# A nanobody against a tRNA-specific adenosine deaminase

A phenylalanine on a loop of the target, a tRNA-specific adenosine deaminase from Verrucomicrobiota, sits among several side chains of our starting nanobody. Every structure and binding outcome here comes from computation, and nothing has been measured.

Target sequence: MEAGAEDIRWMEAALEQARSAAEKGEVPVGALVVCGSRIVGQGGNSMELFRDALAHAEMQALREAQARIGDWRLEGCTLYVTKEPCPMCAGAALQTRISRIVYGLADPRFGAVESRWRLCEGTNRRVDVSGGLLAGESLALLQRFFTAVRRRKKSVASARAARYLGSRFYGG

Starting nanobody: QVQLQESGGGLVQAGGSLRLSCAASGNTLYAFDMGWYRQAPGKEREFVAAITFLGRTRYADSVKGRFTISRDNAKNTVYLQMNSLKPEDTAVYYCASLSGSYWGQGTQVTVSS

This is the structural model for those sequences.
């Protein structure tokens, strides 16, 4: 499946979620679920806010979509995410029966749909996967975020606060 | 469509308490991480508190120990209990989904000295 002009628009909206996450001190990953040309769910990373390793952008977007539709089955919906989903989120997409995943930046360390693993292949349900969409914009956000985190960590280390914001990310 | 409506704002003397409510239309709130934000005159909107769909809570440093966010999914409502109010807490308070998908219209809280 090729990315079209609508996919670019939706990925731009996912990038807005990523920017919002960065402003809150989160790794800048954003996600949308789109069904019938409508956004039915969206989210950004909230791992630091909630001290919750499971609080990924994709998880919030999928949860909102299910509630909005009134069904756990998201057949016919597309998940847009600014960085390649990890195994948890790829599994959640499979479990909710998402028909299509469009991701931005590939993740060689934790990417679960094409890079490190191909979890959506070999299943009874077909899931269309496309990557690389607006990957440069996603990369730029991540680079800016981690540069700022390193500078904040240096400042905190000089004052010797034990509080370390994770520069080690779970899929970056 | 999910609509959020805040209530419970008003005028209160410093040291007093208020309880804000945020009622959601539809039966969708159970799946949402929710938050309270506030905007004082001449300032940018700022984060106050958040609660996950499972009930975990977080607070801005300026309100920790004084404010408590809670949810009642059976009533499709989120609450902000505000104790030991200060003039600096004066603002319009907004309920929102953390994702930014839905925002209330705001309720005014005014704390007089």
């Amino acid at each position: 499946m090729e990315a079209g002009a609508e996919d670019i628009r939706w990925m731009e909206a996912a990038l807005e979620q990523a920017r919002s996450a960065a402003e809150k001190g989160e790794v800048p990953v954003g996600a949308l679920v789109v069904c019938g040309s409508r956004i039915v769910g969206q989210g950004g990373n909230s791992m630091e806010l909630f001290r919750d390793a499971l609080a990924h952008a994709e998880m919030q977007a999928l949860r909102e979509a299910q509630a909005r539709i009134g069904d756990w089955r998201l057949e016919g919906c597309t998940l847009y995410v600014t960085k390649e989903p990890c195994p948890m989120c790829a599994g959640a997409a499979l479990q909710t029966r998402i028909s299509r995943i469009v991701y931005g930046l590939a993740d060689p360390r934790f990417g679960a749909v094409e890079s490190r693993w191909r979890l959506c292949e070999g299943t009874n349900r077909r899931v269309d996967v496309s990557g690389g969409l607006l990957a440069g914009e996603s990369l730029a956000l991540l680079q800016r975020f981690f540069t700022a985190v390193r500078r904040r960590k240096k400042s905190v280390a000089s004052a010797r606060a034990a509080r370390y914001l994770g520069s080690r990310f779970y899929g970056g | 469509q999910v609509q959020l409506q805040e209530s419970g704002g008003g005028l209160v003397q410093a040291g007093g308490s208020l309880r804000l409510s945020c009622a959601a239309s539809g039966n969708t709130l159970y799946a949402f991480d929710m938050g309270w934000y506030r905007q004082a005159p001449g300032k940018e909107r700022e984060f106050v508190a958040a609660i996950t769909f499972l009930g975990r809570t977080r607070y801005a440093d300026s309100v920790k120990g004084r404010f408590t966010i809670s949810r009642d999914n059976a009533k499709n409502t989120v609450y902000l209990q505000m104790n030991s109010l200060k003039p600096e807490d004066t603002a319009v308070y907004y309920c929102a989904s953390l994702s930014g998908s839905y925002w209330g219209q705001g309720t005014q809280v005014t704390v007089s000295s």

Numbering runs sequentially along each chain and follows no antibody scheme. The phenylalanine is target Phe50, initially met by binder Asp33, Ala50, Thr52 and Leu98. The nanobody's three binding loops, CDR1 to CDR3, also reach the target's strand residue Gln42 and a helix bearing Arg63, Glu64 and Ala67. Each design is built from and compared with the best so far, called the template.

## Thr57Asn/Arg58Asn

If the budget covers only improved binders, does Thr57Asn/Arg58Asn qualify? It does: predicted binding rises sharply.

In CDR2, Asn58 keeps the arginine's packing and backbone hydrogen bond with target Leu49, while binder Arg56 takes over contact with target Phe50. Removing a positive charge beside target Arg51 plausibly relieves repulsion. Position 57 has no stable contact before or after, but may share the credit. This design becomes the template.

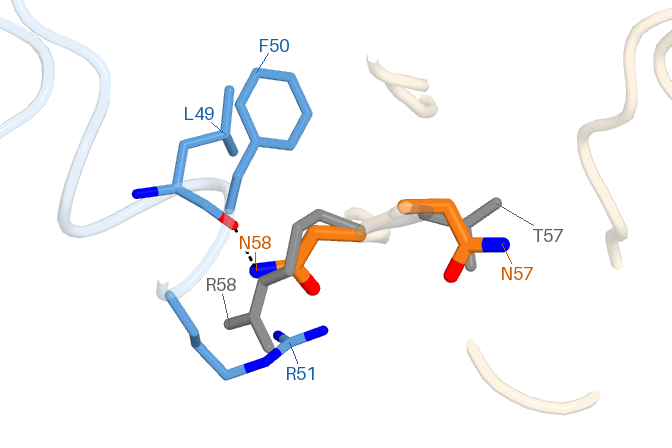
Arg58Asn and Thr57Asn near target Leu49, Phe50 and Arg51, with old side chains gray, new ones orange and target residues blue. Each close-up shows one of several predicted models, with close polar atoms joined by dashes; only those that persist from model to model count as bonds in the text.

## Arg56Tyr/Gly100Glu

Does Arg56Tyr/Gly100Glu leave binding better or worse? Far worse, by prediction.

In the template, Arg56 lies against target Phe50 and hydrogen-bonds to its backbone, while CDR3's Gly100 grazes target Gln42. The variant cannot be placed reliably on the target. Losing the arginine or crowding the glycine's position could each be responsible.

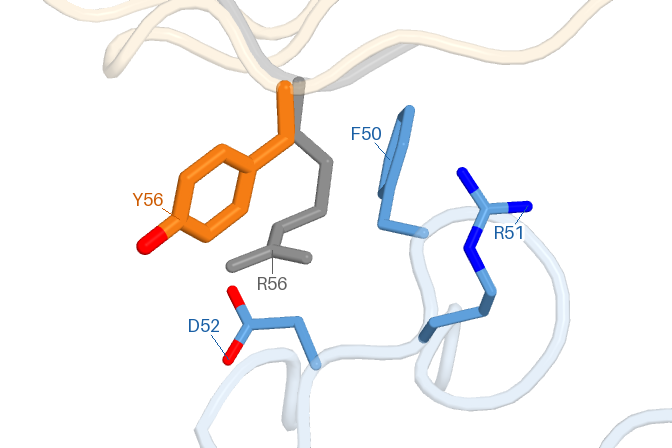
Arg56Tyr with target Phe50, Arg51 and Asp52.

## Phe53Tyr/Ser97Tyr

Gain, loss or no change from Phe53Tyr/Ser97Tyr? A large predicted loss.

Binder Phe53 rests against target Arg63, and Ser97 just reaches target Glu64. One substitution adds a hydroxyl and the other a whole ring, so crowding is possible, but there is no trustworthy model of the new complex to confirm it.

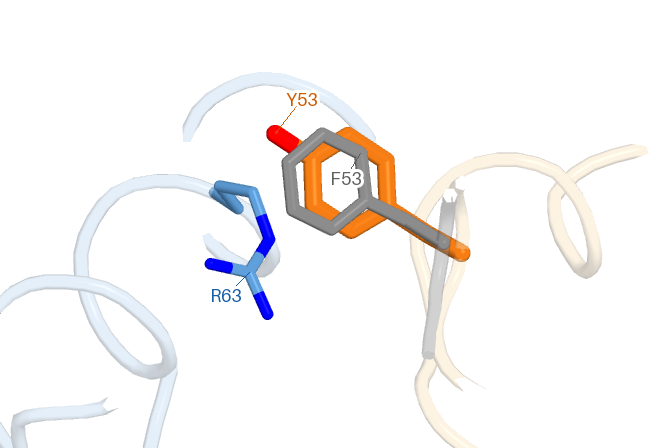
Phe53Tyr beside target Arg63.

## Ile51Phe/Arg56Ile

Should we expect Ile51Phe/Arg56Ile to boost binding? No, expect a steep decline.

Binder Ile51 only brushes target Phe50, whereas Arg56 gives that residue's backbone a hydrogen bond that an isoleucine side chain cannot supply. Again, no convincing bound arrangement emerges. Two poor designs now lack Arg56, though each carries a second substitution.

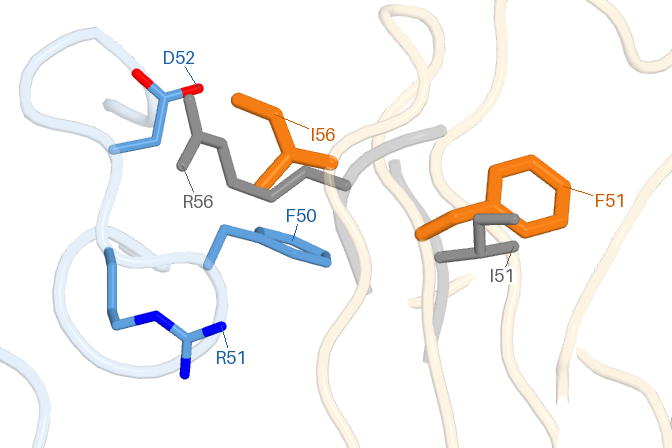
Arg56Ile and Ile51Phe with target Phe50, Arg51 and Asp52.

## Phe32Leu/Leu54Asp

Would we regret ordering Phe32Leu/Leu54Asp? No, it improves predicted binding.

In CDR1, the smaller Leu32 stays against target Glu64 but gives up Ala67, and binder Tyr102 gains packing with that glutamate. Position 54 holds no lasting contact as either residue. Leucine may fit the helix better, or aspartate may suit a position facing water. Both pass into the new template.

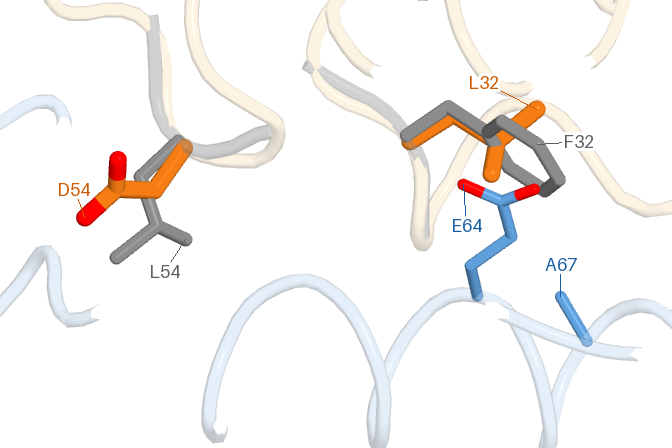
Phe32Leu and Leu54Asp with target Glu64 and Ala67.

## Ser101Ala

How does Ser101Ala alter the interaction? It leaves the predicted strength essentially unaltered.

CDR3's Ser101 hydrogen-bonds to target Gln42 and Glu64, while alanine simply rests against Gln42. Those bonds may bring little net benefit, since polar groups must shed water to form them. The template keeps serine.

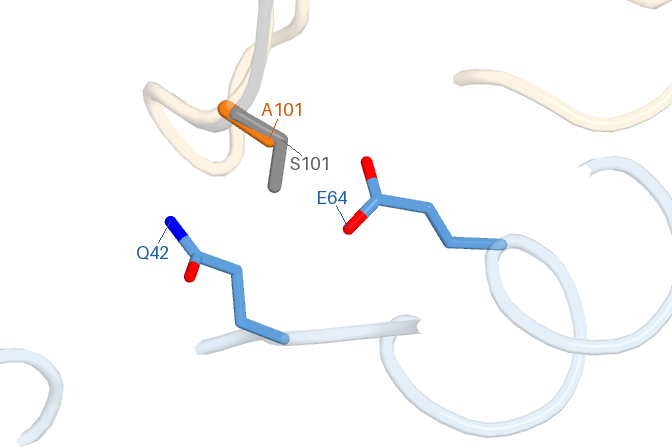
Ser101Ala with target Gln42 and Glu64.

## Gly100Lys/Ser101Thr

Does Gly100Lys/Ser101Thr earn a place in a budget reserved for improvements? It doesn't: computed binding falls sharply.

Lys100 skims target Ser20, where glycine skimmed Gln42. Thr101 keeps the hydrogen bond to target Gln42 but loses the one to Glu64, and binder Thr28 leaves target Ala67. Since alanine at 101 loses both bonds harmlessly, added bulk or charge is the likelier cause.

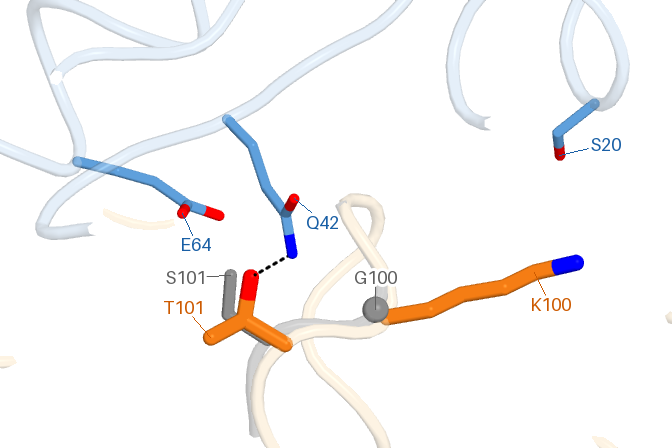
Ser101Thr and Gly100Lys with target Ser20, Gln42 and Glu64.

## Ile51Leu

Is binding better or worse with Ile51Leu? Worse, according to the prediction.

Both side chains make only glancing contact with target Phe50, so the contacts do not explain the result. Isoleucine's branching may help support the shape of CDR2.

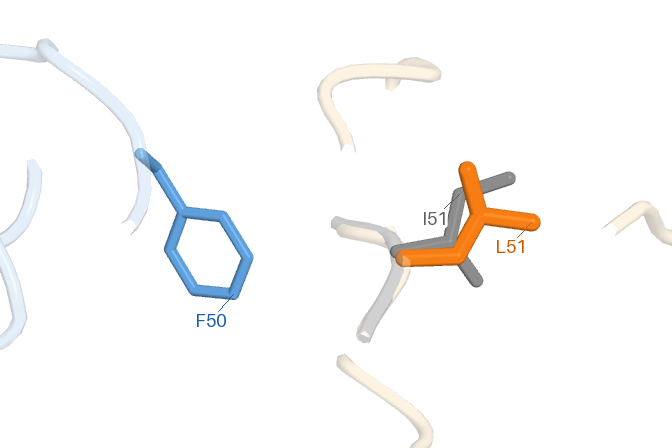
Ile51Leu near target Phe50.

## Leu32Thr/Leu98Ala

Does Leu32Thr/Leu98Ala bring a gain, a loss or no change? A heavy loss in modelled binding.

Thr32 loses leucine's packing with target Glu64. Ala98 keeps target Phe50, releases Leu49 and gains a backbone hydrogen bond to Lys24. The nanobody shifts, costing its Asn58 the packing with target Leu49 and its Ser99 the backbone bonds to target Gln17 and Gln42. Shrinking both leucines may remove support that holds it in place.

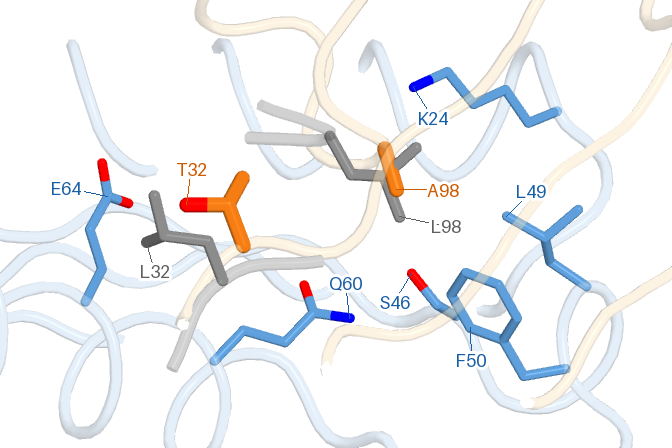
Leu98Ala and Leu32Thr with target Lys24, Leu49, Phe50 and Glu64.

## Asn57Thr

Is a boost likely from Asn57Thr? No, expect binding to decline.

This restores the starting residue, and neither version has a steady contact with the target. The reversal suggests that Asn57 contributes in its own right, perhaps by shaping CDR2, so Asn58 should not get all the credit for their joint gain.

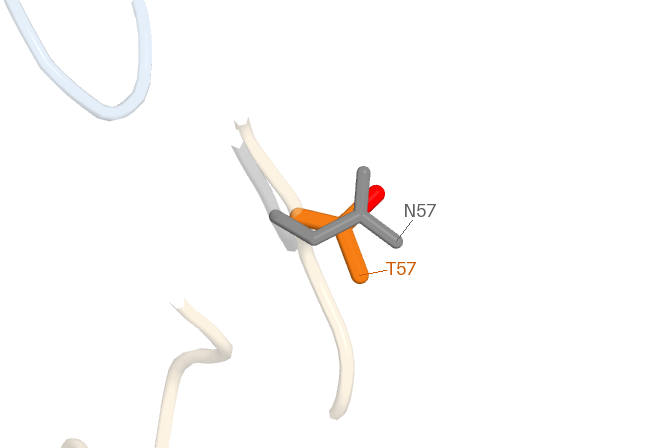
Asn57Thr, with no target residue close enough to draw.

## Ser99Pro

Is Ser99Pro an order we would regret? Probably: predicted binding gets worse.

Binder Ser99 bonds through its backbone to target Gln17 and Gln42, and through its hydroxyl to Glu64. Proline lacks both hydroxyl and backbone NH, which may explain why the nanobody repositions. Pro99 instead meets target Gly43 and Gly44 and makes a backbone bond to Lys24, while binder Ser101 trades its two hydrogen bonds for one to target Gln17. The new contacts apparently do not compensate.

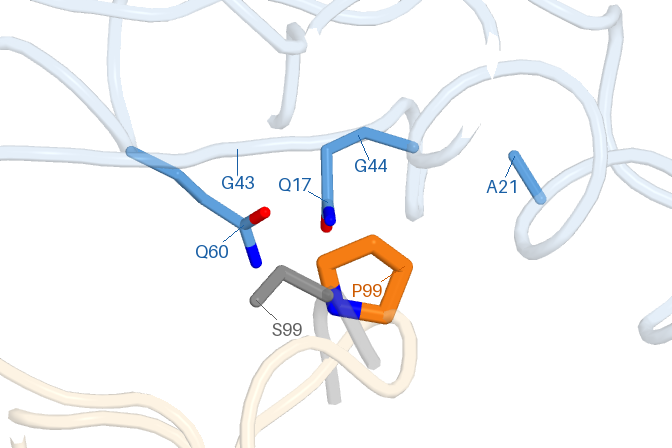
Ser99Pro, with the old binder laid onto the new pose, near target Gln17, Gly43 and Gly44.

## Thr52Asn

What does Thr52Asn do to the interaction? It is predicted to enhance it.

Asn52 sits against target Phe50 as threonine did. Nearby, binder Ala50 gains packing with target Leu49, and binder Arg56 gains a hydrogen bond to the backbone of target Arg51. Asparagine may seat CDR2 better against this loop, outweighing a lost backbone bond from binder Ser99 to target Gln42. This design becomes the template.

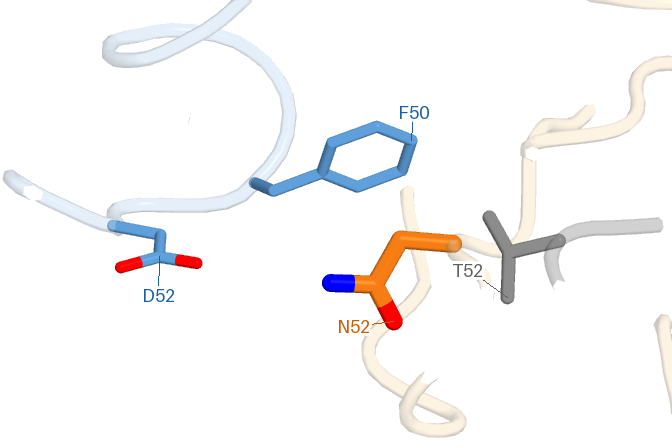
Thr52Asn with target Phe50 and Asp52.

## Asn57Ser/Leu98Phe

With funds only for stronger binders, does Asn57Ser/Leu98Phe qualify? It doesn't: predicted binding goes down.

Ser57 gains a backbone hydrogen bond to target Arg51, and Phe98 reaches target Lys24 as well as Leu49 and Phe50. Binder Ser99 regains its bond to target Gln42, though binder Ala50 loses target Leu49. The ring may be too bulky, or losing Asn57 may hurt, as it does with threonine.

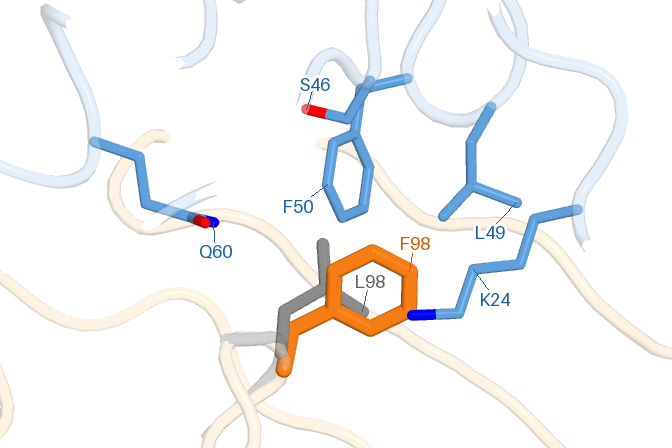
Leu98Phe with target Lys24, Leu49 and Phe50.

## Arg56His/Leu98Thr

Does Arg56His/Leu98Thr bind better or worse than the template? Neither: predicted binding looks about equal.

His56 only grazes target Phe50 and Asp52, where arginine packed, and loses the bond to the Arg51 backbone. Thr98 exchanges packing with target Leu49 and Phe50 for a hydrogen bond to Gln60, and binder Ser99 recovers its bond to target Gln42. Gains may offset losses, and the template stays.

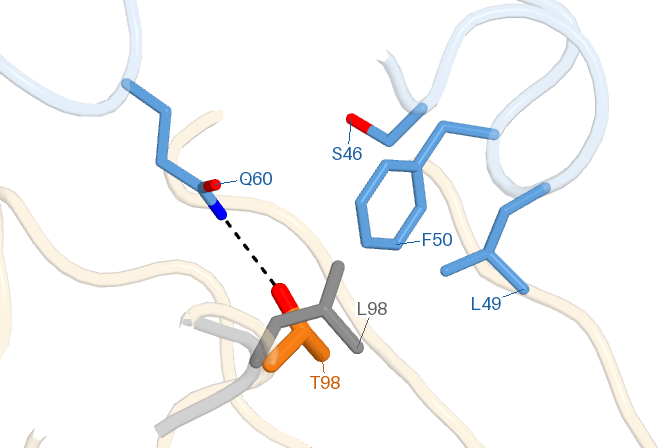
Leu98Thr with target Leu49, Phe50 and Gln60.

## Thr28Ile/Tyr30Arg

Gain, loss or no change with Thr28Ile/Tyr30Arg? No appreciable change is predicted.

Both original CDR1 residues lean on target Ala67. Ile28 preserves that contact, while Arg30 finds no steady partner, suggesting that this patch tolerates some variation. Neither substitution is kept.

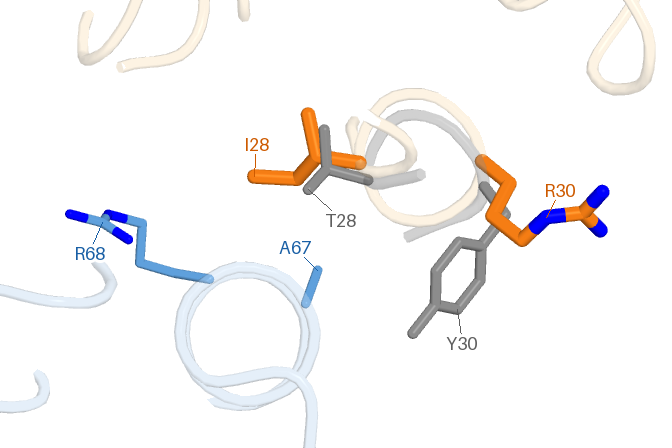
Thr28Ile and Tyr30Arg with target Ala67 and Arg68.

## Phe53Ile/Ser101Asp

Should we expect stronger binding from Phe53Ile/Ser101Asp? No, expect a large drop.

Ile53 still meets target Arg63. Asp101 keeps a hydrogen bond to target Gln42 but puts a negative charge beside Glu64, formerly serine's partner. Binder Asp54 also ends up near target Asp52, and binder Asp33 loses its hydrogen bond to target Gln60. Repulsion is a plausible cause, though losing the ring at 53 may contribute.

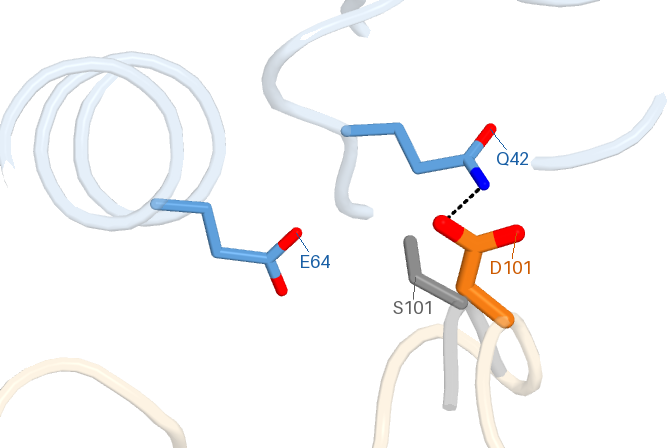
Ser101Asp with target Gln42 and Glu64.

## Leu98Ala

Would we regret ordering Leu98Ala alone? Not really: predicted binding is about unchanged.

Ala98 trades packing with target Leu49 and Phe50 for a backbone bond to Lys24. Binder Ser99 and Ser101 lose their hydrogen bonds to target Glu64, but binder Tyr102 supplies one, and Ser101 finds target Gln17. The loss with Leu32Thr/Leu98Ala therefore probably stems from Thr32 or the combination, although that design also lacked Asn52. The template keeps leucine.

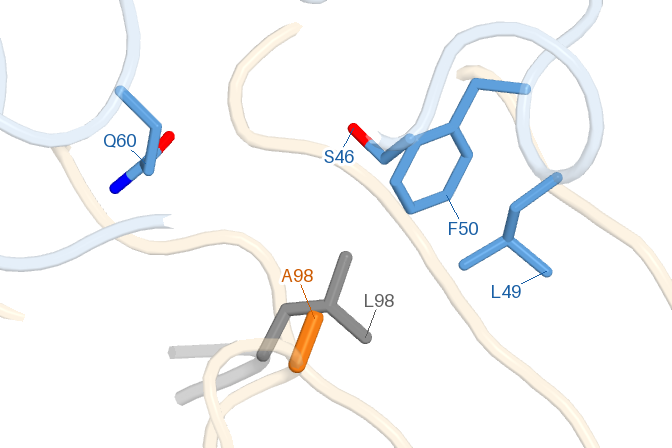
Leu98Ala with target Ser46, Leu49, Phe50 and Gln60.

## The resulting nanobody

The best design carries Phe32Leu/Thr52Asn/Leu54Asp/Thr57Asn/Arg58Asn. It is predicted to bind far better than the start, with a confidently modelled interface.

Final sequence: QVQLQESGGGLVQAGGSLRLSCAASGNTLYALDMGWYRQAPGKEREFVAAINFDGRNNYADSVKGRFTISRDNAKNTVYLQMNSLKPEDTAVYYCASLSGSYWGQGTQVTVSS

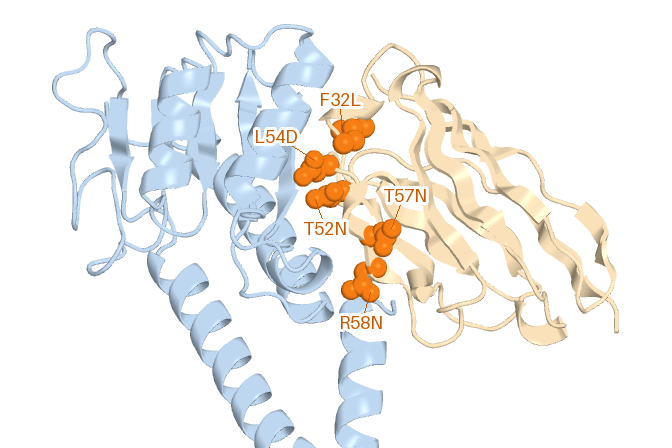
The final complex, with the target pale blue, the binder pale orange and side chains that differ from the start as orange spheres.

## What this target wants

Around the target's Leu49 and Phe50, the predictions favor a cradle of binder Asp33, Ala50, Asn52, Arg56, Asn58 and Leu98, combining packing with hydrogen bonds to the loop's backbone. Compact, neutral asparagine suits position 52 and apparently 58, near target Arg51. Ile51 and Asn57 are preferred despite little direct contact. Position 98 accepts alanine, or threonine alongside His56.

Along the target helix, the favored design sets binder Leu32 against Glu64 and binder Phe53 against Arg63, while binder Asp33 bonds to Gln60. The benefit of Leu32 remains unseparated from that of Asp54. Near target Gln42 and Glu64, the predictions favor small, uncharged CDR3 residues: serine at 99, glycine at 100, and serine or alanine at 101.

They disfavor binder Pro99, Leu51 and Thr57. Less certainly, because the evidence comes from pairs, they argue against charge at 100 or 101, threonine at 32, tyrosine or isoleucine at 53 or 56, and aromatic rings at 97 or 98.